User: The target is a bacterial VRR-NUC domain protein: MEEQKLEQTFKRAVLNHGGLALKLITPGYAGIPDRLAILPGGRVAFVEMKRPGGKPRPLQVKRHEQLRQLGCDVAVIDSNERLGAWLAERWLL

The starting nanobody, numbered sequentially along its chain: QVQLQESGGGLVQAGGSLRLSCAVSGIIDNDYFAYWYRQAPGKQRELVAIIFPGGTTYYADSAKGRFTISRDNTKNTVYLQMDNLKPEDTAVYYCNAFNSAGSYWGQGTQVTVSS

Backbone model:
């Protein structure tokens, strides 16, 4: 329940800031974050949504690191507080 | 229907303070994010502060230490206390509220800080 509400809030927040919030499905390549945010200016962020206190699985951690090594923006959002910080960091940039 | 109405803007000398208010009507619970944005002439709109439904707050670097966002759930009103104002703070200030049902904007209130 709280994960679904957090996900809806995330989607609305991205739309409110002029972006697109997409579900990302990658058959054959496990561990990729399950959301893609496209923001004004062509900025792209991978986002892993988790229940409160949830952690990425080991393969997800490996994929997050691979994406960051390639220069991609990757975040884990598990609370309204983390969502707010995520918005502030990206909107101001 | 949801309506947001800002007030409290005006002229103030540098170093002074203002308190902006955003009255929120039509959202019957307190389950919404609230934002303050500002836009100076010729500039893009920028985020100033966020307050979450649970009361957690976040601030842009330009506002930290000087501005305080707050909410009074009994009045369904969001505030921006602005202290130690600088001429660079001159802008139209907008409030924005959103939840899973929609995104809603006020009309803006002018803040002018003279040196």
């Amino acid at each position: 329940m709280e994960e679904q509400k957090l996900e809806q809030t995330f989607k609305r927040a991205v739309l409110n800031h002029g972006g697109l919030a997409l579900k990302l499905i990658t058959p054959g390549y496990a561990g990729i974050p399950d959301r893609l945010a496209i923001l004004p200016g062509g900025r792209v962020a991978f986002v892993e949504m988790k229940r409160p206190g949830g952690k990425p699985r080991p393969l997800q951690v490996k994929r997050h690191e691979q994406l960051r090594q390639l220069g991609c923006d990757v975040a884990v959002i598990d609370s309204n507080e983390r969502l707010g910080a995520w918005l502030a960091e990206r909107w101001l940039l | 229907q949801v309506q947001l109405q800002e007030s409290g803007g005006g002229l103030v000398q540098a170093g002074g303070s203002l308190r902006l208010s955003c009255a929120v009507s039509g959202i019957i619970d307190n389950d919404y994010f609230a934002y303050w944005y500002r836009q100076a002439p010729g500039k893009q709109r920028e985020l100033v502060a966020i307050i979450f439904p649970g009361g957690t707050t976040y601030y842009a670097d330009s506002a930290k230490g000087r501005f305080t966002i707050s909410r009074d759930n009994t009045k369904n009103t969001v505030y921006l206390q602005m202290d130690n104002l600088k001429p660079e703070d001159t802008a139209v200030y907008y409030c924005n509220a959103f939840n899973s049902a929609g995104s809603y904007w006020g009309q803006g209130t002018q803040v002018t800080v003279s040196s």

Model: Every structure and binding outcome here comes from prediction, not measurement.

User: Explain briefly how Asp31→Leu, in the nanobody's CDR1, changes binding.

Model: The starting design has no reliable docking position, so its residues' partners are unknown. The mutation is predicted to erode binding. The variant is also unplaced, leaving no contacts to explain why.

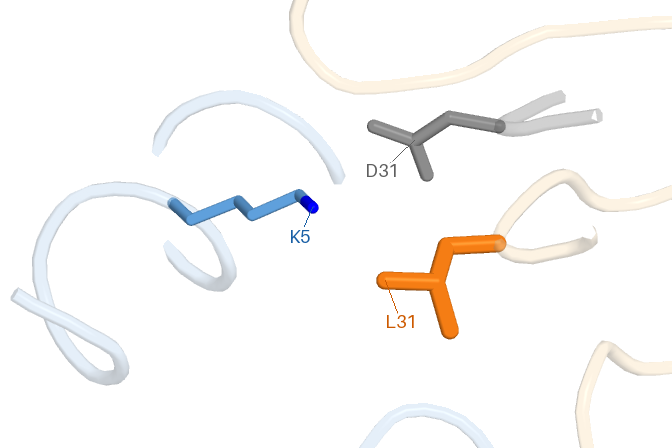
Asp31→Leu by target Lys5, with the old side chain gray, the new one orange and the target blue. These views use one predicted model apiece and draw its polar contacts as dashes; a bond that most other predictions lack is treated as absent in the text.

User: How does Asn99→Trp in CDR3 alter recognition?

Model: Predicted recognition is about unchanged. Even with a large aromatic ring here, the docking stays uncertain.

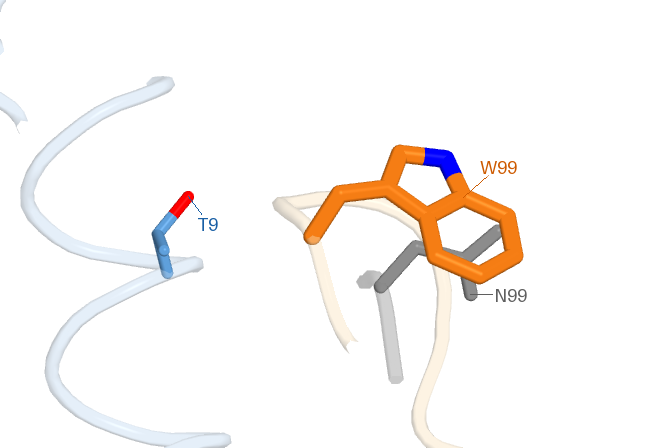
Asn99→Trp with target Thr9.

User: Verdict on Phe98→Trp, next door?

Model: Neutral, by prediction. One aromatic replaces another, and no dependable binding mode emerges.

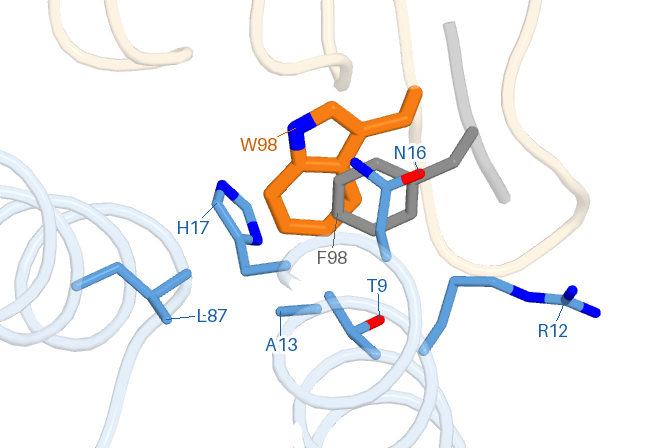
Phe98→Trp with target Thr9, Arg12, Ala13, Asn16, His17 and Leu87.

User: Does Phe52→Lys in CDR2 enhance binding?

Model: No, it reduces predicted binding. A flexible cation replaces a hydrophobic ring, but the complex is too uncertain to supply a cause.

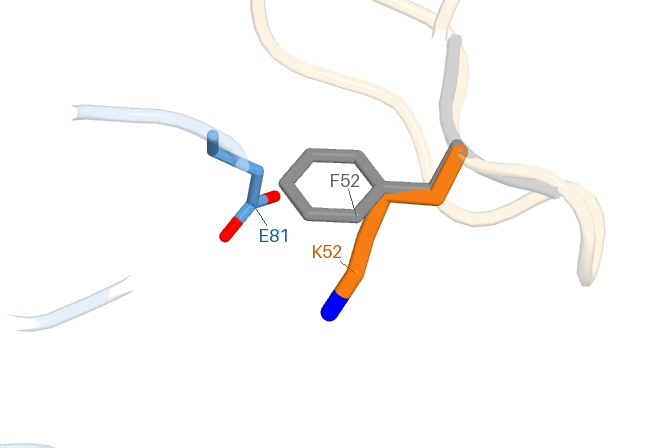
Phe52→Lys with target Glu81, the old binder overlaid on the new pose.

User: What does Thr56→Ser in CDR2 do to binding?

Model: It leaves computed binding roughly as is. Serine keeps the hydroxyl and drops a methyl, and the placement remains unresolved.

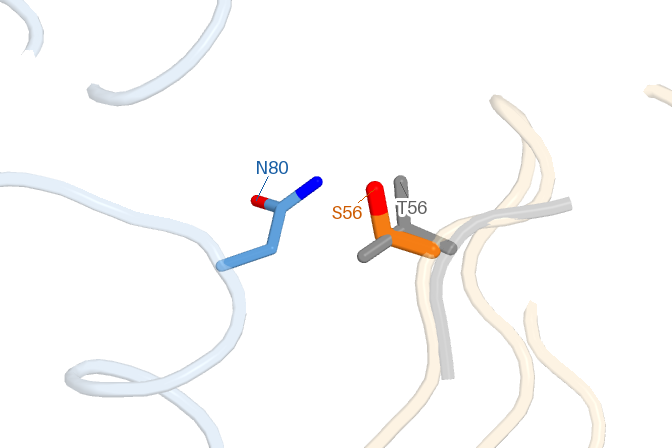
Thr56→Ser with target Asn80, the old binder overlaid on the new pose.

User: How does Ser100→Gly in CDR3 affect recognition?

Model: Modelled recognition worsens. Glycine may loosen the loop, though there is no trustworthy pose to support that.

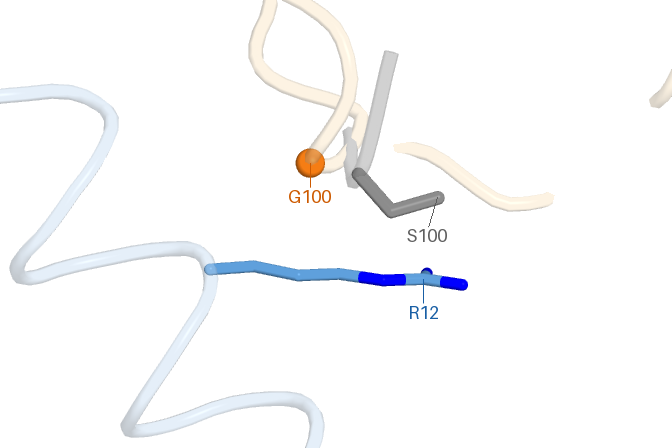
Ser100→Gly with target Arg12, the old binder overlaid on the new pose.

User: Verdict on Ile50→Val in CDR2?

Model: Neutral in the prediction. The smaller valine does settle against target Leu92, but with no clear gain the starting design remains the incumbent.

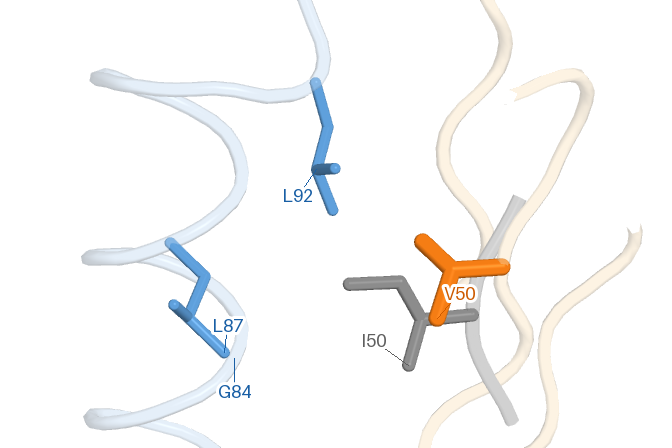
Ile50→Val with target Gly84, Leu87 and Leu92.

User: Does Phe98→Glu enhance binding?

Model: No, binding is expected to fall. The docking is unclear, but since tryptophan is tolerated, this position may prefer a hydrophobic group to a charge.

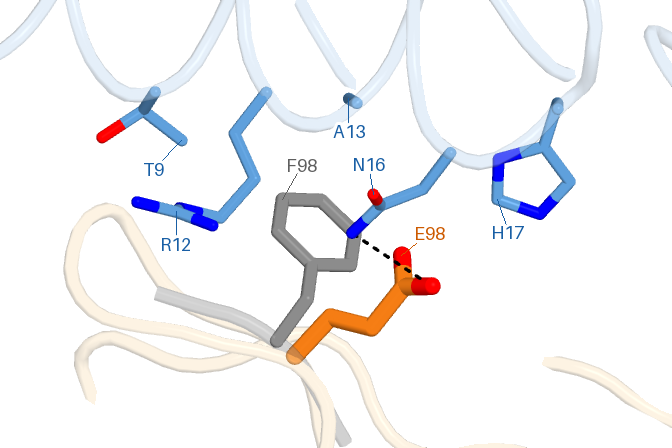
Phe98→Glu with target Thr9, Arg12, Ala13, Asn16 and His17.

User: Explain briefly how Phe98→Ile changes binding.

Model: Predicted binding stays about level. Isoleucine rests against target Arg12 and Asn16, plausibly preserving enough hydrophobic character for this design. It is not carried forward.

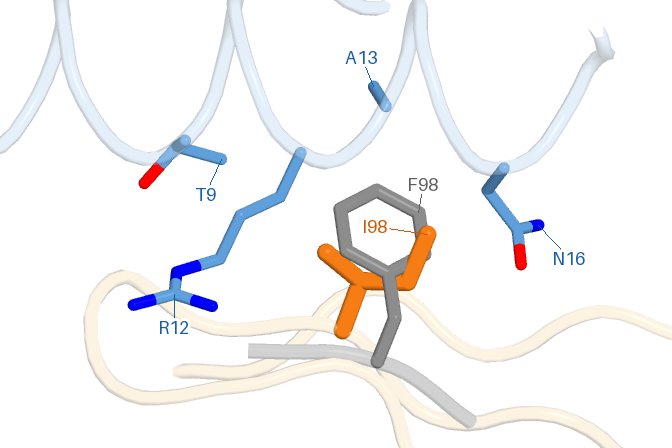
Phe98→Ile with target Thr9, Arg12, Ala13 and Asn16.

User: How does Phe52→Arg alter recognition?

Model: Recognition is predicted to worsen, with no settled pose. Taken with the lysine round, this suggests that positive charge is a poor substitute for the ring.

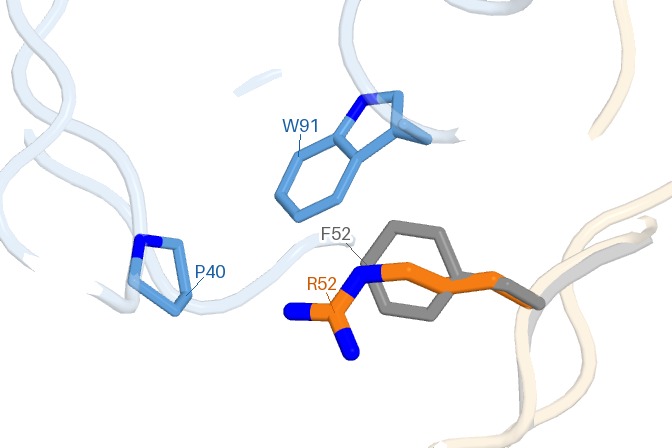
Phe52→Arg with target Pro40 and Trp91, the old binder overlaid on the new pose.

User: Verdict on Ala101→Glu in CDR3?

Model: Ala101 has no assignable partner in the starting design. The mutation is predicted to be strongly beneficial, and this variant becomes the incumbent. The nanobody now adopts a defined pose, with a backbone hydrogen bond between its Glu101 and target Arg12. A negative charge near that arginine may help, although no salt bridge appears, and a backbone bond alone hardly explains so large a gain.

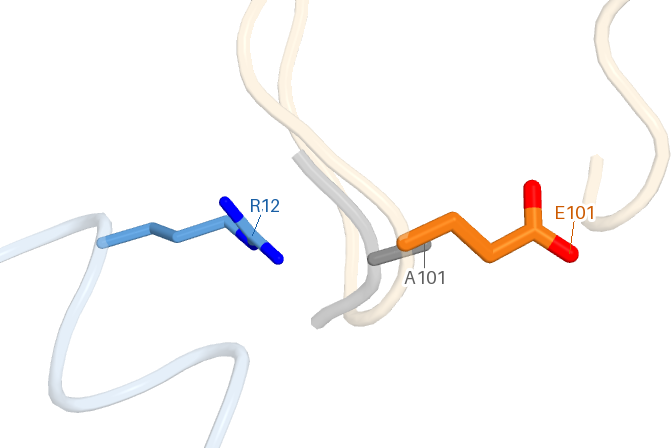
Ala101→Glu with target Arg12, the old binder overlaid on the new pose.

User: On that incumbent, does Asp31→Ser enhance binding?

Model: Asp31 hydrogen-bonds to target Asn80. Replacing it reduces predicted binding. Serine keeps that bond, so the loss may lie in the missing negative charge, which leucine also removes.

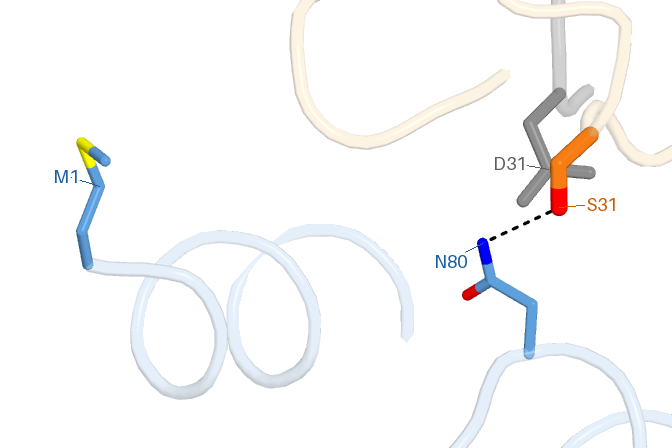
Asp31→Ser with target Met1 and Asn80.

User: How does Phe98→Ile change binding with Glu101 in place?

Model: Phe98 now lies across Thr9, Arg12, Ala13 and Asn16 on a target helix. The mutation erodes computed binding. Isoleucine reaches only Arg12 and Asn16 of these, and new packing of binder Phe33 on target Ala13 and binder Ile50 on target His17 does not compensate. The broad ring probably covers the helix better, an advantage that may show only once the nanobody is well seated.

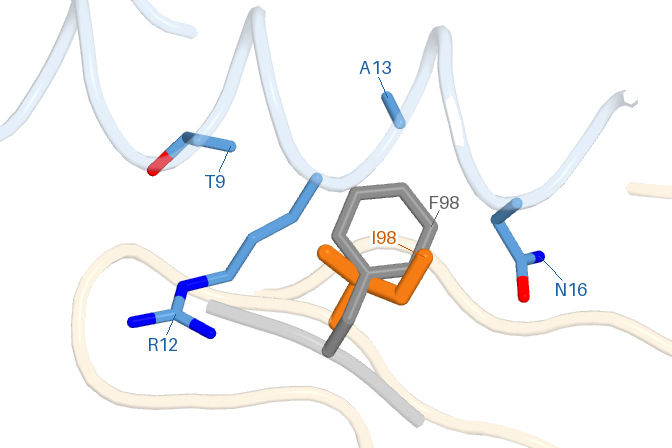
Phe98→Ile with target Thr9, Arg12, Ala13 and Asn16.

User: How does Phe33→Asp in CDR1 alter recognition?

Model: Phe33 nestles among target Thr9, Asn80, Leu83, Gly84 and Leu87. Predicted recognition worsens sharply, and the defined pose is lost. A short carboxylate is costly to strip of water and likely cannot replace a ring on this partly hydrophobic patch.

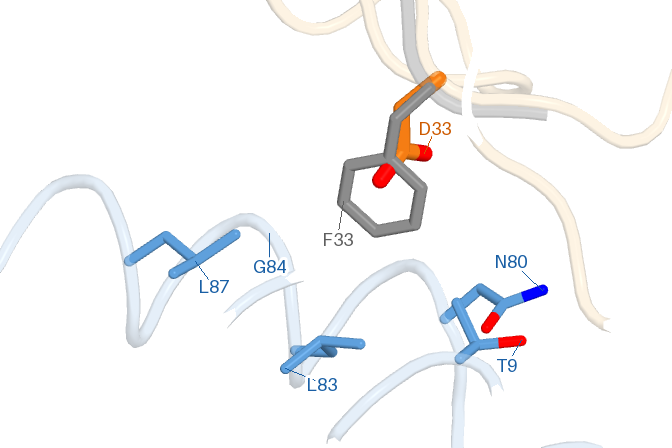
Phe33→Asp overlaid on the earlier pose, with target Thr9, Asn80, Leu83, Gly84 and Leu87.

User: Verdict on Thr57→Ala in CDR2?

Model: Thr57 makes no lasting contact with the target. The mutation is predicted to be beneficial and joins Glu101 in the incumbent. Alanine has no stable partner either, but its neighbours gain some: binder Ile50 meets target Leu87, while binder Phe52 leans on target Glu81 and binder Thr56 hydrogen-bonds to it. Meanwhile binder Tyr58 leaves target Leu92, and binder Phe98 leaves target Arg12 and Asn16. The benefit seems indirect, perhaps because a smaller, unbranched residue lets CDR2 resettle.

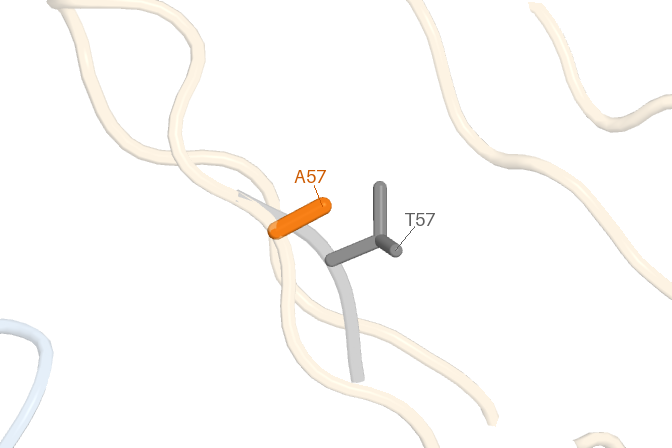
Thr57→Ala, with no target residue near enough to draw.

User: Does Phe33→Trp enhance binding?

Model: In the incumbent, Phe33 touches target Thr9, Asn80, Leu83 and Gly84. The swap greatly reduces predicted binding. Tryptophan picks up target Ala13 and Leu87 but gives up Asn80. Binder Ile50 loses target Leu87, and binder Tyr58 gains target Ala85. The larger ring probably crowds the site and displaces its neighbours. Together with the aspartate round, this suggests that both size and chemistry matter here.

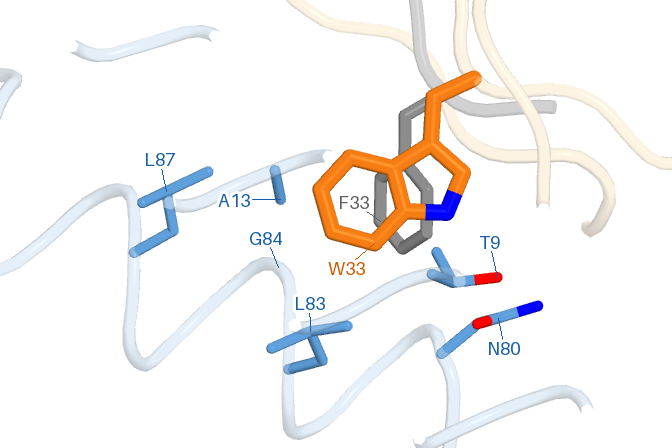
Phe33→Trp with target Thr9, Ala13, Asn80, Leu83, Gly84 and Leu87.

User: Explain briefly how Tyr35→His in CDR1 changes binding.

Model: Tyr35 both hydrogen-bonds to target His17 and presses against it. The mutation severely erodes modelled binding. Histidine retains the hydrogen bond but loses the packing, and binder Ile50 parts from target Leu87. Tyrosine's longer, more hydrophobic side chain apparently provides a fit that the hydrogen bond alone cannot.

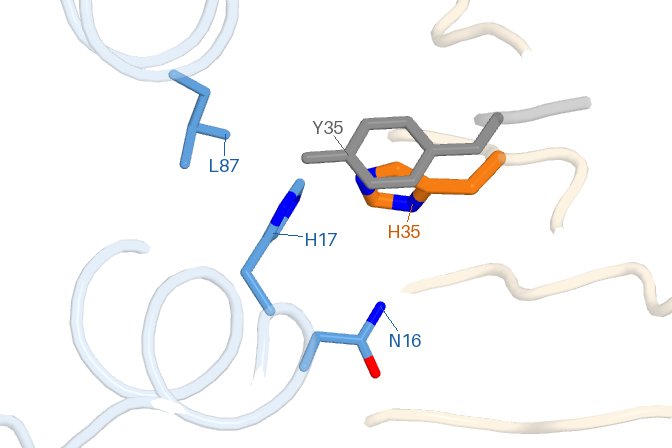
Tyr35→His with target Asn16, His17 and Leu87.

User: How does Ser100→Thr alter recognition?

Model: Ser100 sits against target Lys5 and shares a backbone hydrogen bond with target Thr9. Predicted recognition becomes far worse, and the nanobody no longer docks reliably. Threonine's extra methyl may crowd the helix or distort the loop. Since glycine also loses ground, serine may balance small size against too much flexibility.

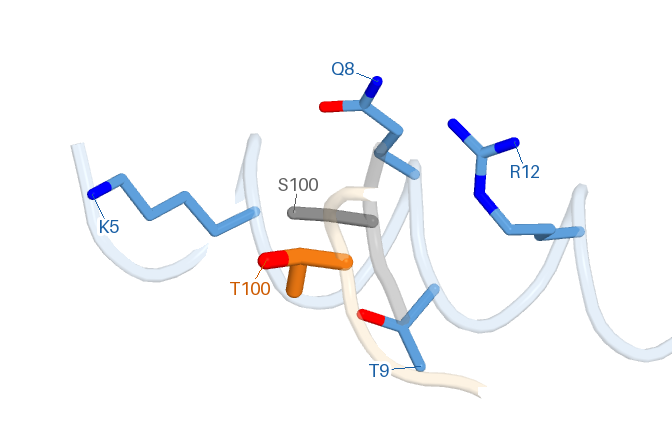
Ser100→Thr with target Lys5, Gln8, Thr9 and Arg12.

User: Verdict on Gly54→Ser in CDR2?

Model: Gly54 only grazes target Glu81. The mutation is computed to be beneficial and is kept. Serine hydrogen-bonds to that glutamate, and the gain likely comes from giving its carboxylate another donor alongside binder Thr56.

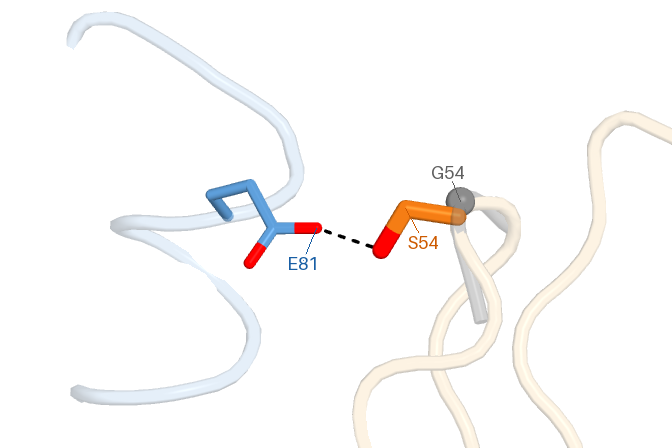
Gly54→Ser with target Glu81.

User: Which design comes out best overall?

Model: Gly54→Ser/Thr57→Ala/Ala101→Glu, which has a confidently modelled interface and is predicted to bind far better than the start.

Its sequence: QVQLQESGGGLVQAGGSLRLSCAVSGIIDNDYFAYWYRQAPGKQRELVAIIFPSGTAYYADSAKGRFTISRDNTKNTVYLQMDNLKPEDTAVYYCNAFNSEGSYWGQGTQVTVSS

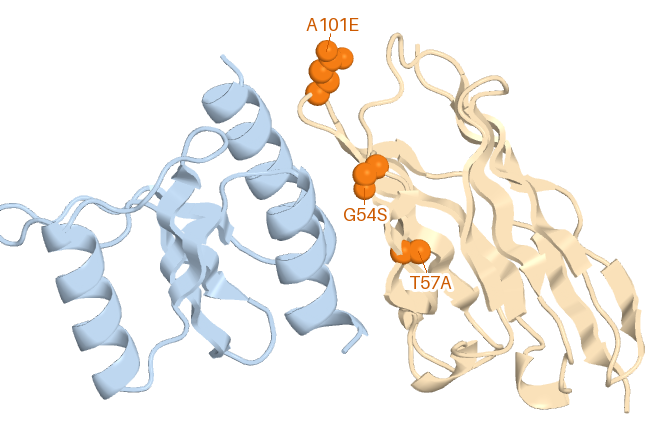
The final complex, with the target pale blue, the binder pale orange and the Gly54→Ser/Thr57→Ala/Ala101→Glu side chains as orange spheres.

User: What does this target want from a binder?

Model: The predictions favor well-fitted aromatics against its helices: binder Phe33 on target Thr9, Asn80, Leu83 and Gly84, binder Tyr35 on target His17, and binder Phe98 on target Thr9, Ala13 and Leu87. Binder Leu47, Ile50 and Tyr58 extend the hydrophobic cover over target Leu87, Ala88, Trp91, Leu92 and Leu93, though no round tests positions 47 or 58.

Around that core, they favor matched polar groups. Target Glu81 takes hydrogen bonds from binder Ser54 and Thr56, with binder Phe52 packed alongside and a small alanine at 57. Acidic residues suit binder positions 101, by target Arg12, and 31, which forms a salt bridge with target Lys5 in the final design. Serine suits binder position 100, close against the helix.

In the binder, the predictions argue against positive charge at 52, acids at 33 or 98, losing the acid at 31, enlarging Phe33, shrinking Tyr35 or a well-seated Phe98, and glycine or threonine at 100.